# Point mutations in an antibody Fv against a bacterial DUF3124 protein

Target, a bacterial DUF3124 domain-containing protein: MFVFTIFLCITSDYAFSEVSLRKEQTVYVPAYPHVFMGPRGTVFDLTITLIVRNTDLKKPITVTSVEYYDTGGKLAKKFLASPLKLNPMASTHILITEKDSSGGIGANFIVRWKAETEVNAPIIESVMIGGRSGQGISFIGVGQEIKE

Starting heavy (HC) and light (LC) variable domains, each numbered sequentially: VH: DVQLQESGPSLVKPSQTLSLTCSVTGDSVDKNPWSWIRKFPGNRLEYMGYVFDEENIYYNPSLKSRISITRDTSKNQYYLDLNSVTTEDTATYYCANKYPYYWGQGTLVTVSA VL: DIVLTQSPATLSVTPGNSVSLSCRASQSVDFSLHWYQQKSHESPRLLIKYAQLRLSGIPSRFRGRGRGTRFRLSINSVETEDFGMYFCQQRYQETYTFGGGTKLEIK

Co-folded model of the target and the binder:
Amino acid sequence: MFVFTIFLCITSDYAFSEVSLRKEQTVYVPAYPHVFMGPRGTVFDLTITLIVRNTDLKKPITVTSVEYYDTGGKLAKKFLASPLKLNPMASTHILITEKDSSGGIGANFIVRWKAETEVNAPIIESVMIGGRSGQGISFIGVGQEIKE
Amino acid sequence: DVQLQESGPSLVKPSQTLSLTCSVTGDSVDKNPWSWIRKFPGNRLEYMGYVFDEENIYYNPSLKSRISITRDTSKNQYYLDLNSVTTEDTATYYCANKYPYYWGQGTLVTVSA
Amino acid sequence: DIVLTQSPATLSVTPGNSVSLSCRASQSVDFSLHWYQQKSHESPRLLIKYAQLRLSGIPSRFRGRGRGTRFRLSINSVETEDFGMYFCQQRYQETYTFGGGTKLEIK
Repeated sequence: MFVFTIFLCITSDYAFSEVSLRKEQTVYVPAYPHVFMGPRGTVFDLTITLIVRNTDLKKPITVTSVEYYDTGGKLAKKFLASPLKLNPMASTHILITEKDSSGGIGANFIVRWKAETEVNAPIIESVMIGGRSGQGISFIGVGQEIKE
Repeated sequence: DVQLQESGPSLVKPSQTLSLTCSVTGDSVDKNPWSWIRKFPGNRLEYMGYVFDEENIYYNPSLKSRISITRDTSKNQYYLDLNSVTTEDTATYYCANKYPYYWGQGTLVTVSA
Repeated sequence: DIVLTQSPATLSVTPGNSVSLSCRASQSVDFSLHWYQQKSHESPRLLIKYAQLRLSGIPSRFRGRGRGTRFRLSINSVETEDFGMYFCQQRYQETYTFGGGTKLEIK
């Protein structure tokens, strides 16, 4: 009596997959209109620049929505009047200034984009910059793909 | 360069509905939450509520049975309806964004027989 | 409901002197306390957001401080243009209330 033995090939995936091909994404981007600073935890105001960069050398993408949410998860603002085409290597940005009081340390963007074929996924990040009395801070909120 | 302008009647009779319009320029009504705030003769401010869309509306609990805030994106306007007014609703009414940062000039509404 | 109590109701001052306006919350609002100025025949103007952050164009003589339940707005060397009403506002956890105001007037 013979038993069938199934050979399983196991392959290992290593951390070389930071560049991905996609036709679309929904991307969560942290946003920090302010942070706490110093031993008393005082409020430190920041300017936020959201940047969407088409990293594909040949193919365009379309940014279909950019939404801004507050710390409580409430929709605070929509930025695009209509979908925005980004040609290969093009970029766009959105600025959050002091006039927008809707955020908080847990604020975020939801960015949606699509393409007609698979493309290199865009780089989608926020840049926070603030300065006061000869002291400045800057840092990046890295975009993270999410499923809807 | 966002600008807000209130319009509507300056005199309303008790038990009627107070209806005001806010015209928005320099921004789109469908892209931000927009509010109504009133100032009573004694200089007390009251946040009445805001609208963003059908799923994102806030009404002050003290007004919840009488207030409606709606919008018309094709006209770039939003509206206040306050039902069953009394003389205690006499106030200067401001349209504003949610927080607010932008304010209209205000319109005095008197409720009087 | 979060109640904001401003004191004093009226503050009389000679220009050049300094003042401090008080706003007390019935429960903690963390840093979500904001200050508005309203001069006669004008709409309110946001001076300070999040208790401490002065907006662009607001003179440096205006300073906010506080956290939780106790907040102050200081005006160093009051100028004649500073007279009017001052309101605190909280926006904590999707609630929106104003204090009763402090009238700053010439002595």

All structures are modelled, and their effects on binding are computed rather than measured.

## Mutant 1

LC phenylalanine 31 goes to leucine and LC glutamine 52 to arginine. Phe31, in CDR-L1, packs against target Phe36 and Val43, while Gln52, in CDR-L2, grazes target Thr42 and Val43. Predicted affinity is lower than that of the starting design, which remains the current lead. Both replacements keep the same partners, so the contacts do not explain the drop.

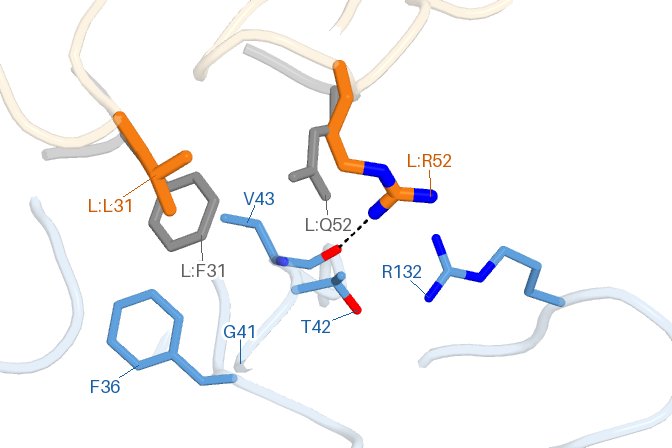
LC phenylalanine 31 to leucine and glutamine 52 to arginine near target Phe36, Thr42 and Val43, with old side chains gray, new ones orange and target residues blue. Each close-up shows one of several predicted models, with close polar atoms joined by dashes; some don't hold up in repeat predictions, and the text doesn't count them.

## Mutant 2

HC lysine 31 goes to leucine and HC asparagine 56 to phenylalanine. Lys31, in CDR-H1, pairs backbones with target Lys78, packs on Lys78, Leu80 and Ala81, and hydrogen-bonds to the Leu80 backbone. Asn56, in CDR-H2, brushes target Lys74 and Leu75.

Swapped in together, the mutations boost predicted binding, and this becomes the current lead. Leu31 gives up Leu80 but keeps the rest, Phe56 packs on Lys74 and Leu75, and HC Asp53 gains a salt bridge to Lys78. Added nonpolar contact or less positive charge beside the target's lysines could be responsible.

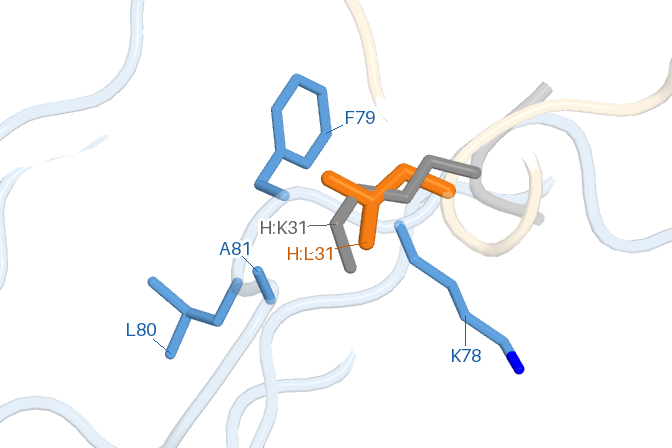
HC lysine 31 to leucine beside target Lys78, Leu80 and Ala81.

## Mutant 3

LC leucine 55, which rests against target Glu98 from CDR-L2, goes to valine. Introduce this mutation and the expected result is no real shift in binding, so the current lead stands. Valine hardly reaches Glu98, suggesting that this packing matters little, although a new salt bridge from HC Lys98 to target Asp70 may compensate.

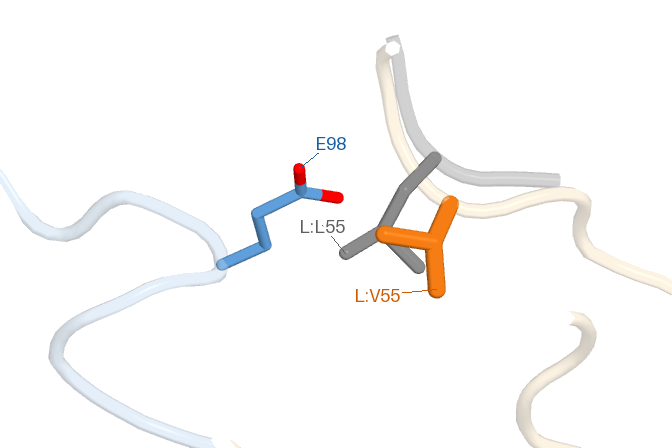
LC leucine 55 to valine beside target Glu98.

## Mutant 4

HC asparagine 32 goes to proline. In the current lead, this CDR-H1 residue packs on target Lys77 and hydrogen-bonds to it. The mutant's modelled affinity is far lower, and it is discarded. Proline only skims Lys77, and the neighbouring backbone bond between HC Leu31 and target Lys78 disappears. Its rigid ring probably distorts the loop, besides lacking a polar side chain.

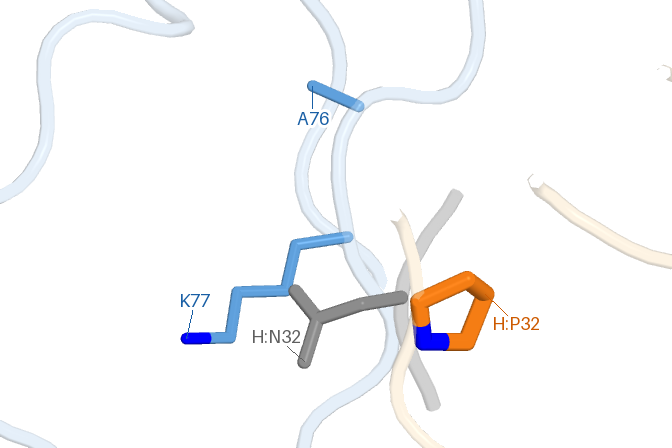
HC asparagine 32 to proline beside target Ala76 and Lys77.

## Mutant 5

HC phenylalanine 52 goes to valine. The CDR-H2 ring lies across target Leu75, Lys77 and Lys78. Placed in the current lead, the mutation impairs predicted binding and is not kept. Valine reaches only Leu75, and HC Phe56 loses target Lys74. A broad ring seems better able to cover the nonpolar stems of the lysines.

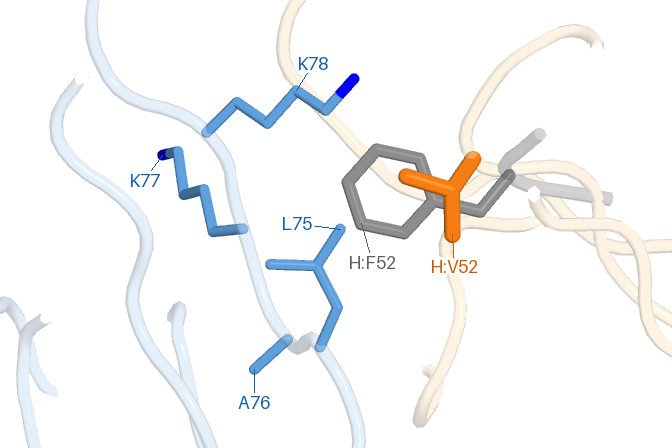
HC phenylalanine 52 to valine beside target Leu75, Lys77 and Lys78.

## Mutant 6

HC lysine 98 goes to isoleucine and LC leucine 55 to asparagine. Lys98, in CDR-H3, has only glancing contact with target Leu75, and Leu55 packs on target Glu98. Introduce both and computed binding declines steeply, leaving the current lead in place. The modelled complex is too uncertain for its contacts to be read, and the blame cannot be assigned to either mutation.

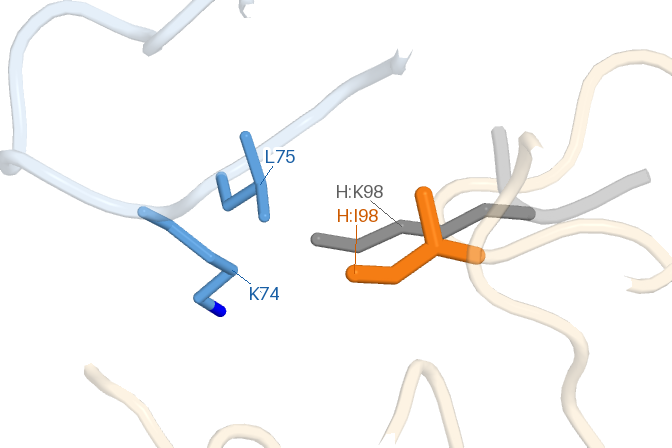
HC lysine 98 to isoleucine near target Lys74 and Leu75.

## Mutant 7

LC phenylalanine 31, which in the current lead packs on target Phe36, goes to tyrosine. Affinity is predicted to be higher, and the mutant takes over as the current lead. Tyr31 hydrogen-bonds to target His34 and packs on His34, Phe36 and Val43. LC Arg67 also engages target Phe36 and the Gly41 backbone. Tyrosine likely suits this patch because its ring covers the nonpolar residues while its hydroxyl finds the histidine.

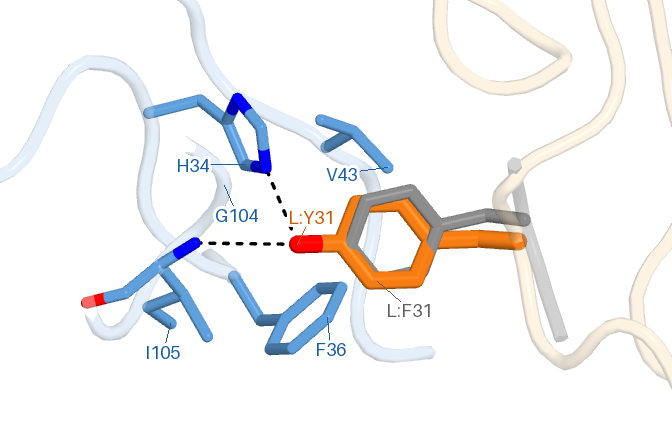
LC phenylalanine 31 to tyrosine among target His34, Phe36 and Val43.

## Mutant 8

LC glutamate 94 goes to asparagine. This CDR-L3 residue packs on target Lys74 but sits near the like charge of target Asp70. Swapped into the current lead, the mutation leaves predicted binding about the same and is not adopted. Asn94 still packs on Lys74. Relief from the aspartate's repulsion may be cancelled by lost attraction to the lysine.

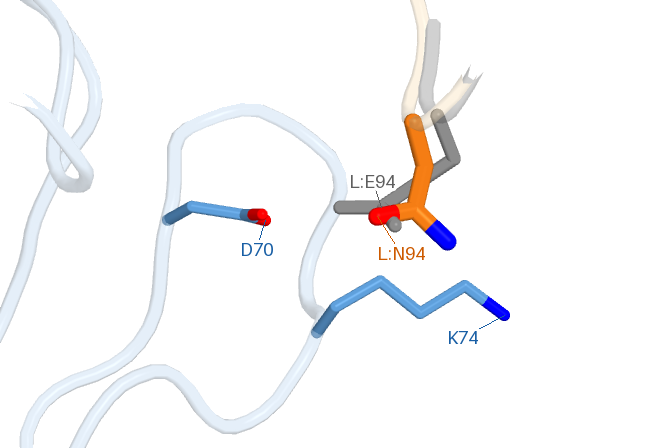
LC glutamate 94 to asparagine near target Asp70 and Lys74.

## Mutant 9

HC proline 33 goes to leucine and LC serine 56 to phenylalanine. Pro33, in CDR-H1, sits against target Ala76, and Ser56, in CDR-L2, hydrogen-bonds to target Glu98 through both backbone and side chain.

Introduce the pair and modelled binding declines, so neither is retained. Leu33 adds contact with target Leu75, but HC Phe52, Asp53 and Phe56 lose their holds on target Lys77, Lys78 and Lys74, respectively. LC Phe56 keeps only the backbone bond. Either disturbed heavy-chain loops or the missing hydroxyl could account for the result.

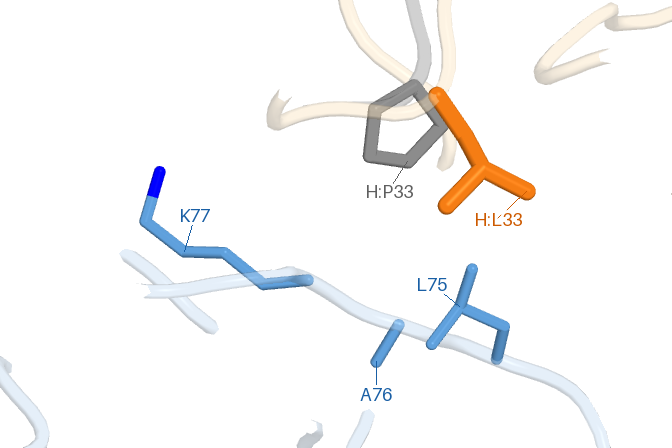
HC proline 33 to leucine beside target Leu75, Ala76 and Lys77.

## Mutant 10

HC leucine 31 goes to phenylalanine and HC tyrosine 99 to valine. Leu31 contacts target Lys78 and Ala81. Tyr99, in CDR-H3, packs on target Ser101 and Ser102 and hydrogen-bonds to the latter.

Predicted affinity roughly matches that of the current lead, which stays. Phe31 preserves the backbone bond to Lys78 and adds packing on target Leu80, while Val99 merely packs on Ser102. A gain may offset a loss, or both positions may be tolerant.

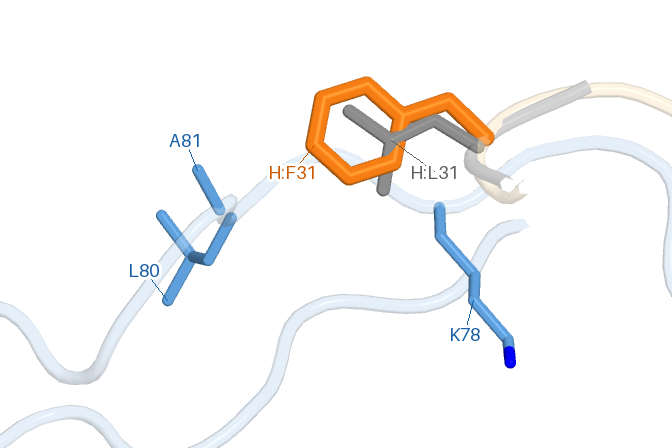
HC leucine 31 to phenylalanine beside target Lys78, Leu80 and Ala81.

## Mutant 11

HC phenylalanine 52 goes to leucine and LC leucine 53 to phenylalanine. Phe52 spans target Leu75, Lys77 and Lys78, while Leu53, in CDR-L2, packs on target His34, Val43 and Asp45.

Swapped into the current lead, these mutations impair computed binding and are dropped. Leu52 retains only Leu75, and Phe53 only Asp45. The result echoes valine at HC 52, though a poorly fitting ring at LC 53 may contribute.

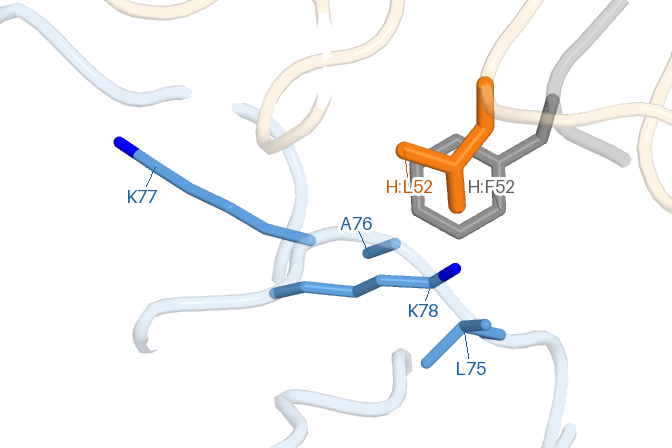
HC phenylalanine 52 to leucine beside target Leu75, Lys77 and Lys78.

## Mutant 12

HC phenylalanine 52 goes to isoleucine and HC tyrosine 99 to lysine, replacing the rings that face target Leu75, Lys77 and Lys78 and target Ser101 and Ser102, respectively. Introduce both and the prediction is a large decline in binding, so the current lead holds.

Ile52 again touches only Leu75. The new lysine bonds to the backbone of target Lys99 but loses the hydrogen bond to Ser102. Since valine at HC 99 loses that bond too, with no net predicted cost in its pair, positive charge near a target lysine may be compounding the loss of Phe52.

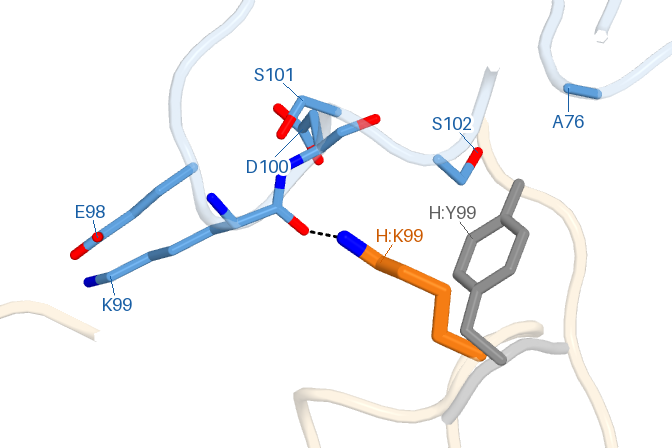
HC tyrosine 99 to lysine near target Lys99, Ser101 and Ser102.

## Mutant 13

HC aspartate 30 goes to glycine and LC tyrosine 50 to methionine. Asp30, in CDR-H1, grazes target Lys78. Tyr50, in CDR-L2, packs on target His34 and Ser101 and hydrogen-bonds to the Ser101 backbone.

Expected affinity is lower than the current lead's, and the mutant is set aside. Gly30 stays peripheral, Met50 keeps only His34, and LC Tyr31 loses its hold on that histidine. The tyrosines may support each other, although extra flexibility or lost charge at HC 30 could also matter.

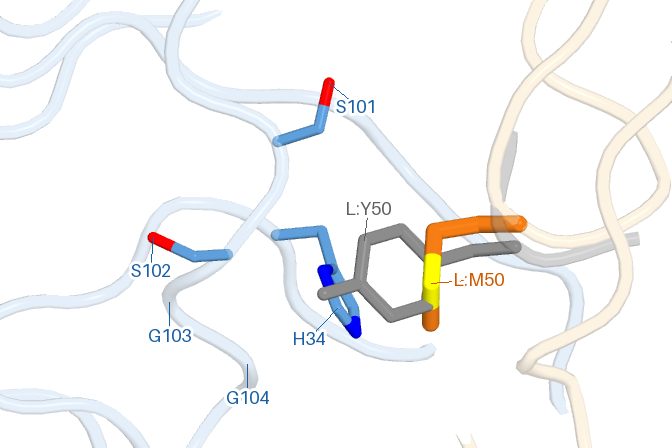
LC tyrosine 50 to methionine near target His34 and Ser101 to Gly104.

## Mutant 14

HC tyrosine 58 goes to glutamate and LC leucine 55 to valine. Tyr58, in CDR-H2, has no lasting contact with the target, and Leu55 packs on target Glu98. Swapped into the current lead, the pair boosts predicted binding and is carried forward.

Glu58 makes no stable contact either, and Val55 hardly reaches Glu98. LC Glu94 gains a salt bridge to target Lys74 and HC Tyr102 meets target Lys99, while the bridges from HC Asp53 to target Lys78 and LC Lys49 to target Asp45 disappear. The contacts offer no clear explanation. Valine alone was neutral in an earlier lead, so longer-range attraction between Glu58 and the target's lysines is plausible but unproven.

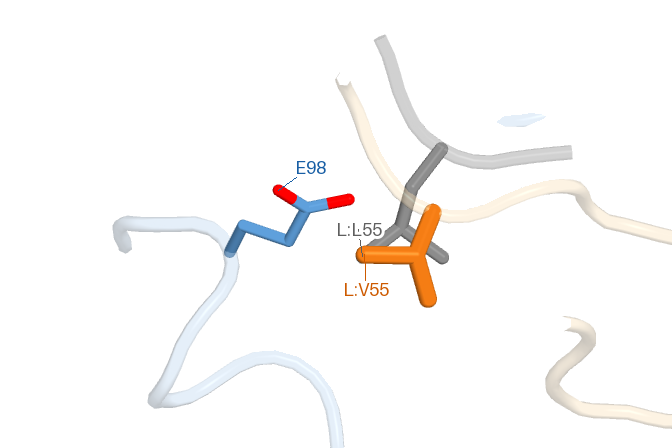
LC leucine 55 to valine beside target Glu98.

## The best design

Mutant 14 is best overall, carrying HC Leu31, Phe56 and Glu58 with LC Tyr31 and Val55. Its modelled interface is confident, and its predicted binding is far better than the starting design's.

Final sequences: VH: DVQLQESGPSLVKPSQTLSLTCSVTGDSVDLNPWSWIRKFPGNRLEYMGYVFDEEFIEYNPSLKSRISITRDTSKNQYYLDLNSVTTEDTATYYCANKYPYYWGQGTLVTVSA VL: DIVLTQSPATLSVTPGNSVSLSCRASQSVDYSLHWYQQKSHESPRLLIKYAQLRVSGIPSRFRGRGRGTRFRLSINSVETEDFGMYFCQQRYQETYTFGGGTKLEIK

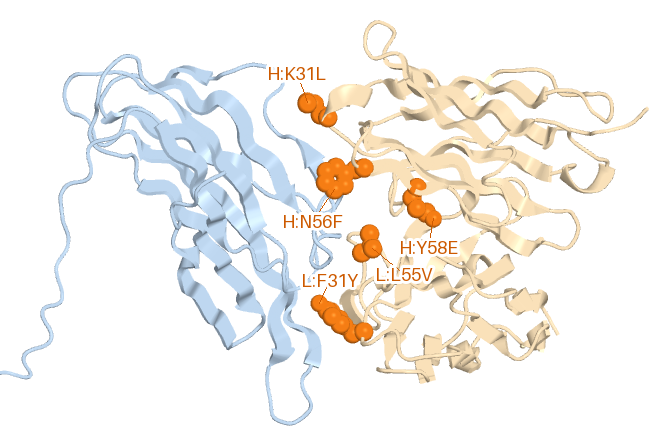
The final complex, with the target pale blue, the binder pale orange and side chains that differ from the start as orange spheres.

## What this target wants

Along target Lys74 to Ala81, the predictions favor aromatic cover and intact backbone pairing. That means phenylalanine at HC 52, probably another at HC 56, a nonpolar residue at HC 31, and asparagine at HC 32 to bond with Lys77. Aliphatic residues at HC 52 and proline at HC 32 are best avoided.

Around target His34, Phe36 and Val43, they favor a ring with a hydroxyl, most clearly tyrosine at LC 31. Paired mutations give weaker support for keeping LC Tyr50 and Leu53 there, LC Ser56 against target Glu98, and HC Pro33 and Lys98.

LC 55 tolerates leucine or valine, and LC 94 glutamate or asparagine. On the heavy chain, which faces the target's lysines, the predictions tentatively favor an acid at position 58 and disfavor lysine at 31 or 99.